Scientist: The target is a bacterial HPr domain-containing protein, with this sequence: MNYGERLVTVENRLGLHARPAAELVKLAAKFESEITISKDEMAVNGKSILGVMTLAAECGSVLLLKAEGADAERAVEELAKLLAHNYQEE

The starting nanobody, numbered sequentially along its chain, is: EVQLVESGGGLVQPGGSLRLSCVGSGRISNFEGMGWYRQAPGQEPEFLARIFSDGRTFYADSVKGRFTISRDLAKSTVYLQMDYLKPEDTAVYYCNALLRGGGGFAWGQGTQVTVSS

Folding the sequences together gives this model.
């Protein structure tokens, strides 16, 4: 069983709102690993749209991505890429 | 309030060893886990190691075999033993605690490690 962790800063000017949150959850769902996303004193299930939306991460928020499972290291890498770069057109 | 204080950083020659300490407020067994990150100037923070409350440990591939995380629950302290240090290990090293019950995480202030001949 593998484990992965990665820190990432939200680069989207409008933060992790409904559209980027939905894309994040869609990507997270492709991995077998359990995925947890933390901001400050809150941690949520990365495969739950309600959980991710509750995080209310603004631009500049530092998130800790955690994954545990067979594909954990790949999961945190891909999720970090999405959070750091996918939102530039917004 | 969670407080984490790192110590043990310093200047060391390549091939040398250092042991970092992180003293946590209260009982560290009350955290979900504790671990270490590092950050060199101009680079993203890098995960190094995590020790969970049940004693399981995990390491980043970049340090596996050279770094060892351990703890002393009686002293509320987590350690990072760093062996065979290389110039690329130069960075500020941060202690990190995972809080229970959906509580997120906490950071220490950091301790500088410089590996230079």
């Amino acid at each position: 069983m593998n484990y992965g962790e990665r820190l990432v800063t939200v680069e989207n000017r409008l933060g992790l709102h409904a559209r980027p949150a939905a894309e994040l959850v869609k990507l997270a769902a492709k991995f077998e690993s359990e995925i947890t996303i933390s901001k400050d004193e809150m941690a949520v299930n990365g495969k739950s749209i309600l959980g991710v939306m509750t995080l209310a991460a603004e631009c500049g928020s530092v998130l800790l991505l955690k994954a545990e499972g067979a594909d954990a290291e790949r999961a945190v890498e891909e999720l970090a890429k999405l959070l750091a770069h996918n939102y530039q057109e917004e | 309030e969670v407080q984490l204080v790192e110590s043990g950083g310093g200047l060391v020659q390549p091939g040398g060893s250092l042991r970092l300490s992180c003293v946590g407020s209260g009982r560290i067994s009350n955290f979900e886990g504790m671990g270490w990150y590092r950050q060199a100037p101009g680079q993203e923070p890098e995960f190094l190691a995590r020790i969970f409350s049940d004693g399981r440990t995990f390491y980043a591939d970049s340090v596996k075999g050279r770094f060892t995380i351990s703890r002393d629950l009686a002293k509320s302290t987590v350690y990072l033993q760093m062996d065979y240090l290389k110039p690329e290990d130069t960075a500020v090293y941060y202690c990190n605690a995972l809080l229970r019950g959906g509580g997120g995480f906490a950071w220490g202030q950091g301790t500088q490690v410089t590996v230079s001949s």

Colleague: All structures and binding changes here are computed rather than measured, and reflect how a prediction model rates each variant's interface.

Scientist: What does L98K do in the binder's CDR3?

Colleague: It is predicted to be very damaging. Leucine rests against target K66, whereas the lysine variant has no reliable placement. Putting one positive charge beside another is a plausible cause.

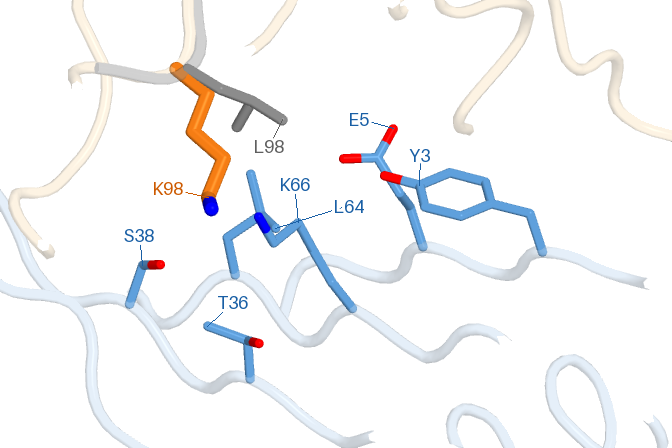
L98K overlaid on the earlier pose near target L64 and K66, with the old side chain gray, the new one orange and target residues blue. Dashes in these pictures mark polar contacts in a single prediction; the text follows the consensus of the predictions, so the two can differ.

Scientist: And L98W at the same position?

Colleague: That is a poorer predicted binder. Tryptophan keeps the contact with target K66 and reaches L64, but binder R56 loses its salt bridge to target E68. The bulky ring may disturb the fit elsewhere, even though a close approach between binder D61 and target E73, both negative, also disappears.

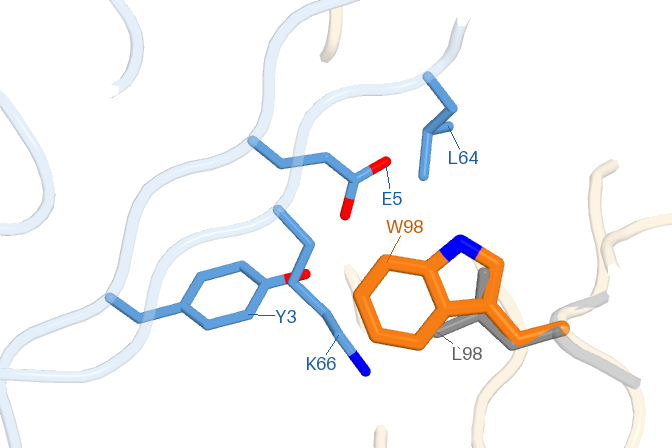
L98W beside target L64 and K66.

Scientist: What about L99R, R100S and F105Y together in CDR3?

Colleague: The modelled interaction gets stronger, and this variant becomes the baseline. L99 has no consistent partner, while arginine forms a salt bridge with target E41. Tyrosine keeps phenylalanine's contacts with target S38, K39 and L64 and its backbone hydrogen bond to D40, and adds hydrogen bonds to the backbone of D40 and V62. Position 100 makes no lasting contact either way. The added polar bonds could explain the gain, but no substitution can be credited alone.

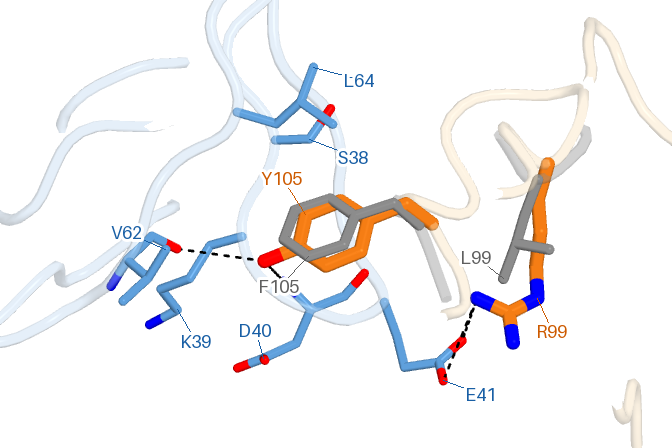
F105Y and L99R with target S38, K39, D40, E41, V62 and L64.

Scientist: How do F58I in CDR2 and R99E fare on that baseline?

Colleague: The variant is far less likely to bind, by the model, and its placement is uncertain. It removes the ring that lies against target Y3 and reverses the charge paired with target E41, in an acidic loop. Either could be responsible.

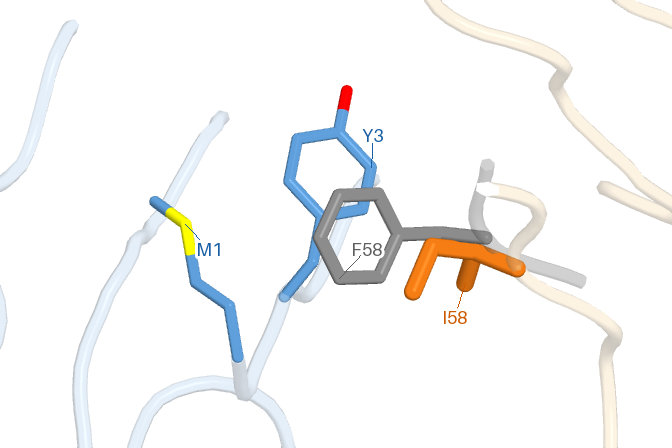
F58I near target M1 and Y3.

Scientist: Suppose CDR2 takes R50T, R56N and F58D.

Colleague: The modelled interaction gets much weaker, with no dependable arrangement of the complex. In the baseline, the arginines pair with target E5 and E68, and F58 touches target Y3. Removing those positive charges and adding an aspartate probably suits this acidic surface badly.

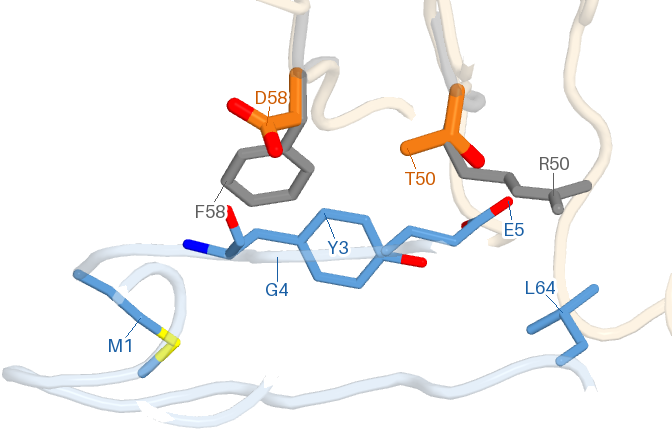
R50T and F58D overlaid on the earlier pose near target Y3 and E5.

Scientist: What happens with E32S in CDR1 and F52Y in CDR2?

Colleague: The pair is predicted to be highly damaging, and the model cannot dock it convincingly. Serine cannot replace E32's salt bridge to target K66, while tyrosine adds a hydroxyl to the ring that meets target Y3. Their effects cannot be separated.

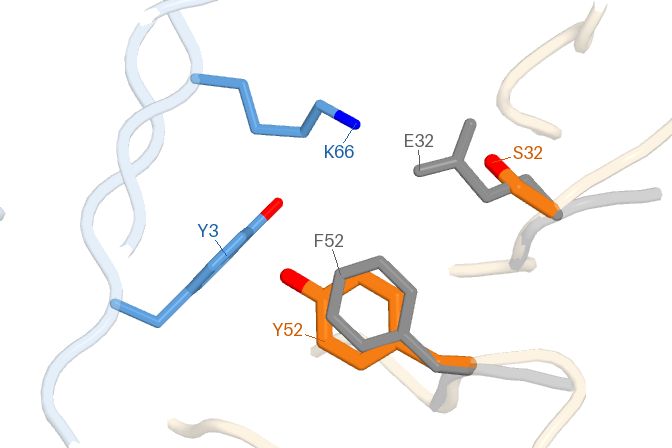
F52Y and E32S overlaid on the earlier pose with target Y3 and K66.

Scientist: And F52A combined with L98K?

Colleague: This is a poorer predicted binder than the baseline. Alanine gives up the contact with target Y3, and lysine loses leucine's contacts with target L64 and K66. Binder G102 also loses its backbone hydrogen bond to target A43, and binder Y105 leaves target S38 and K39. That suggests a loosened CDR3, though it is unclear why the penalty is milder than for L98K in the starting design.

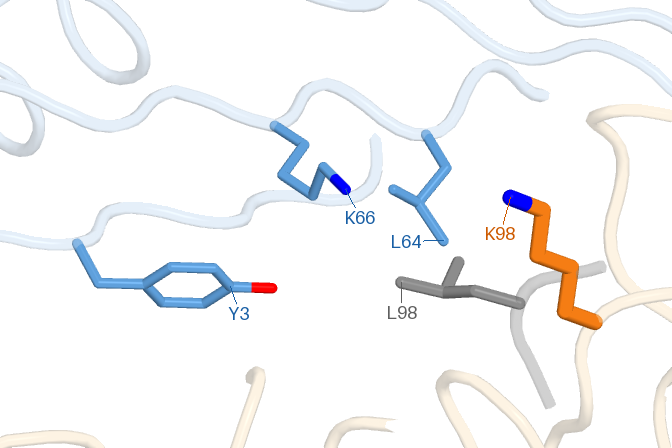
L98K near target Y3, L64 and K66.

Scientist: How about R50N with G103R in CDR3?

Colleague: By the model, binding becomes much less likely, and no trustworthy complex emerges. Asparagine cannot reproduce R50's salt bridge with target E5. G103 only grazes target D40, E41 and M42, and an arginine there might constrain the loop, so both substitutions are suspects.

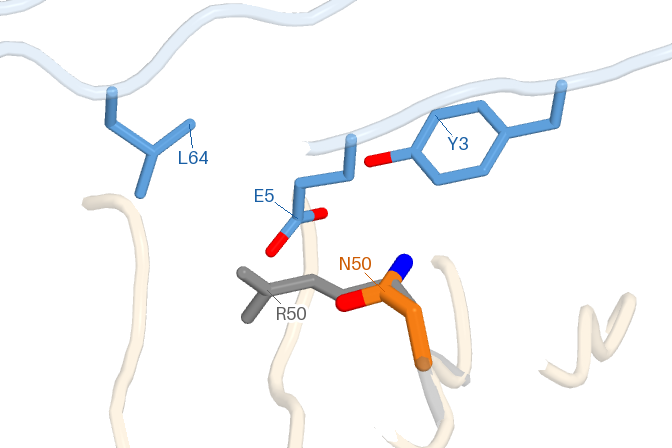
R50N overlaid on the earlier pose near target Y3, E5 and L64.

Scientist: What comes of N96M and Y105R, both in CDR3?

Colleague: They give a far poorer predicted binder whose position is unresolved. N96 only brushes target L64, but Y105 lies against target S38, K39, D40 and L64. A flexible, charged arginine may be a poor replacement for that ring, although methionine could contribute to the loss.

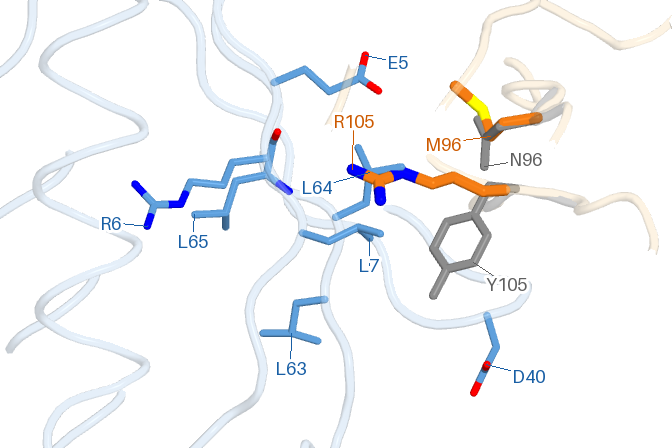
Y105R and N96M overlaid on the earlier pose near target L7, D40 and L64.

Scientist: And G103H alone?

Colleague: It is predicted to be damaging. Like glycine, histidine merely skims target D40, E41 and M42. Binder Y105 loses its close fit against target D40, although binder E44 gains a salt bridge with target R6. The loop may benefit from glycine's flexibility, but the contacts explain little.

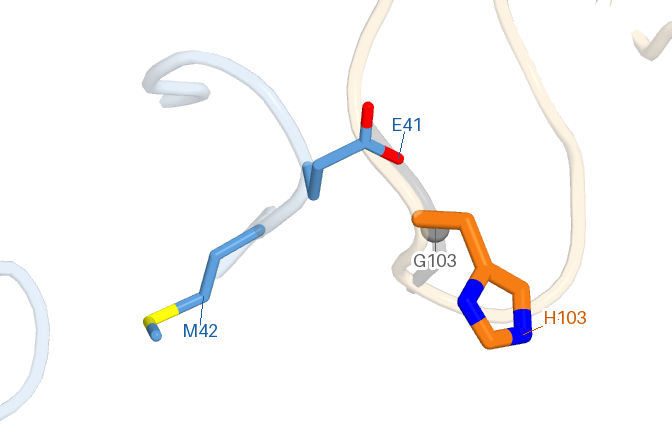
G103H beside target E41 and M42.

Scientist: What if F52I, L98F and Y105W come together?

Colleague: The modelled interaction becomes far weaker, leaving the binding geometry uncertain. Isoleucine replaces a ring beside target Y3, while both CDR3 positions grow bulkier around target L64. Crowding there would fit the L98W result, but remains an inference.

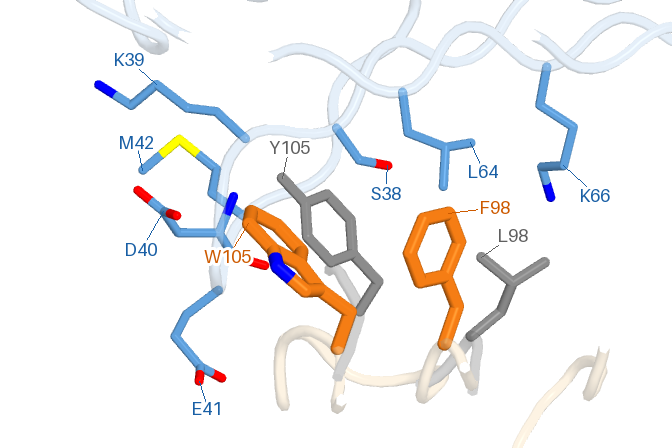
Y105W and L98F overlaid on the earlier pose near target S38, D40, L64 and K66.

Scientist: How does G103N with Y105I compare?

Colleague: It is less likely to bind, by the model. Asparagine comes to rest on target S38, but isoleucine keeps only a faint contact with target L64, losing tyrosine's broad fit and hydrogen bonds. The binder shifts, and its G102 no longer bonds to the backbone of target A43. The new contact apparently cannot make up for those losses.

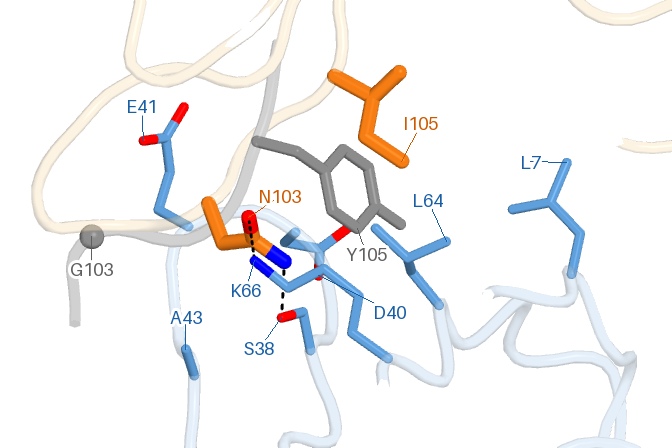
Y105I and G103N with target S38, D40, A43 and L64.

Scientist: What does F52M do by itself?

Colleague: It is predicted to be advantageous and is carried into the baseline. Methionine does not keep phenylalanine's contact with target Y3, but binder R50 now lies against that ring while still pairing with target E5. Perhaps the flexible methionine lets the arginine settle there. Simply removing the ring may not suffice, since the variants with alanine or isoleucine fare worse, though both carry other substitutions.

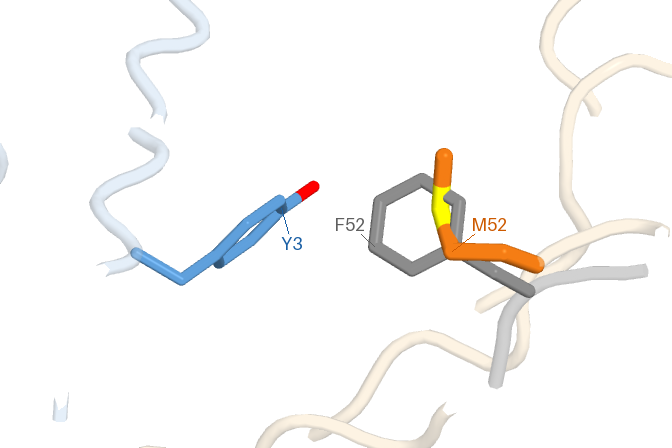
F52M near target Y3.

Scientist: From there, what about R50F, R99A and G104R?

Colleague: The result is a much poorer predicted binder with no credible docking. Phenylalanine cannot form R50's salt bridge to target E5, and alanine lacks the side chain of R99, which in this baseline hydrogen-bonds to the backbone of target D40. G104 runs lightly along target S38 to A43, where arginine may not fit.

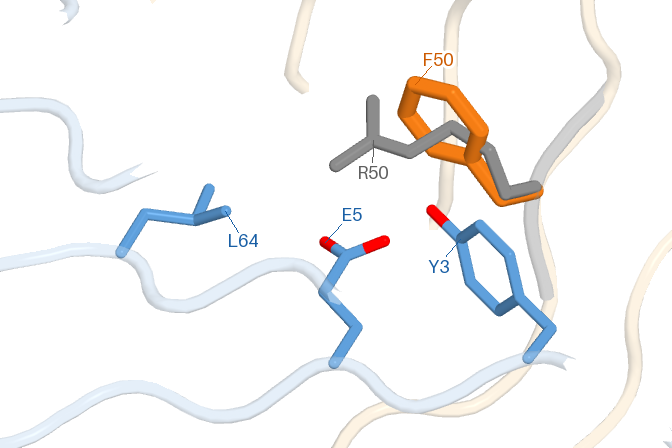
R50F overlaid on the earlier pose near target Y3, E5 and L64.

Scientist: And R50K with N96Y?

Colleague: That combination is predicted to be severely damaging, and its placement is unreliable. Lysine keeps the charge but lacks arginine's flat guanidinium group, which suits both target Y3 and E5. Tyrosine also adds bulk where N96 scarcely reaches target L64, so lysine cannot take the blame alone.

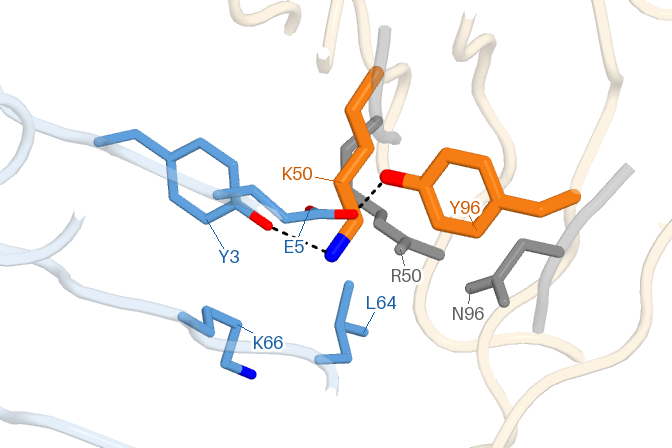
R50K and N96Y with target Y3, E5, L64 and K66.

Scientist: What is the effect of F58L alone?

Colleague: The modelled interaction gets much weaker. Leucine still touches target Y3, but binder R50 loses its contact with that residue, binder L98 leaves target K66, and binder R99 loses its hydrogen bond to target D40. The phenylalanine ring seems to steady the wider interface, which fits the poor predictions for the variants containing F58I and F58D.

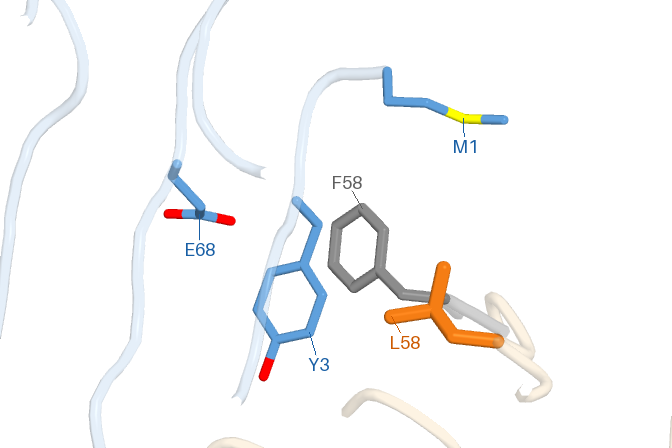
F58L near target M1, Y3 and E68.

Scientist: How do R99K and Y105H fare?

Colleague: Together they make a better predicted binder, and both are kept. Lysine has no persistent partner, giving up arginine's bond to the backbone of target D40. Histidine loses tyrosine's hydrogen bond to target V62 and its close fit against D40, but keeps the backbone bond to D40 and the contacts with target S38, K39 and L64. It also hydrogen-bonds to S38. A compact polar ring may suit this spot, though the two substitutions are not separated.

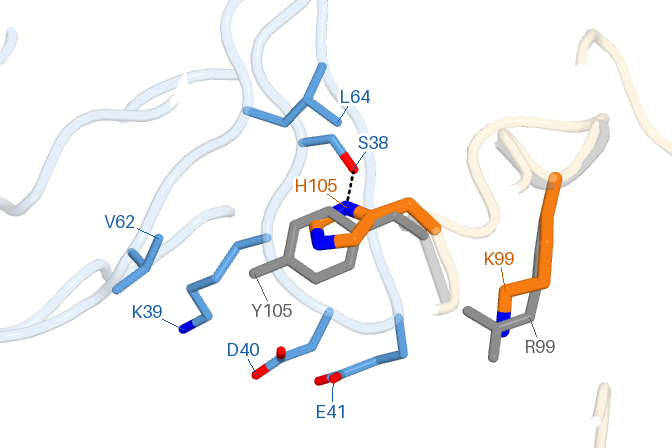
Y105H and R99K with target S38, K39, D40, E41, V62 and L64.

Scientist: Which design comes out best overall?

Colleague: That last variant, a far better predicted binder than the start, with a confidently modelled interface. Relative to the start it carries F52M, L99K, R100S and F105H: EVQLVESGGGLVQPGGSLRLSCVGSGRISNFEGMGWYRQAPGQEPEFLARIMSDGRTFYADSVKGRFTISRDLAKSTVYLQMDYLKPEDTAVYYCNALKSGGGGHAWGQGTQVTVSS

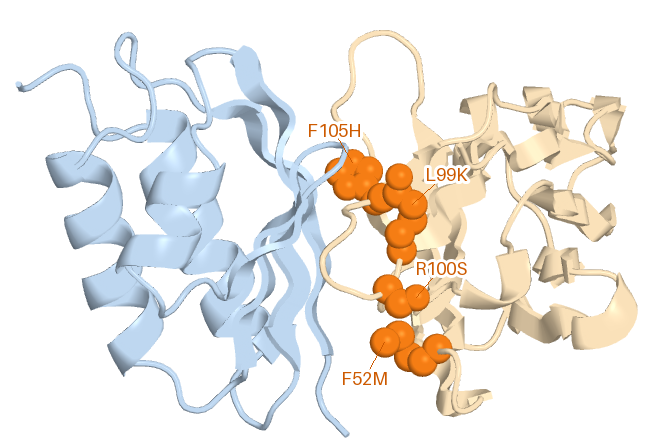
The final complex, with the target pale blue, the binder pale orange and side chains that differ from the start as orange spheres.

Scientist: So what does this target want from a binder?

Colleague: The predictions favor aromatic contacts and complementary charges across its strands. Binder F58 meets target Y3, and R50 engages both Y3 and E5, with methionine preferred to phenylalanine at binder position 52. Binder R56 pairs with target E68, and binder E32 with target K66, although these charges, like R50, are only replaced alongside other substitutions. In the framework, binder Y37, P45 and W107 cover target L7, and F47 lies against target Y3 and E5. None of those four is varied.

In CDR3, the model favors leucine at 98 against target L64 and K66, and a modestly sized ring able to hydrogen-bond at 105, beside target S38. Backbone bonds from binder 102 and 105 to target A43 and D40 hold the loop, with glycine preferred at 103. Both improvements involving position 99 place a positive residue there, though it need not make a steady contact.

The predictions argue against lysine or large rings at 98, losing the ring at 58, crowding the glycine-rich loop, and stripping the positive charges that face the target's acidic residues.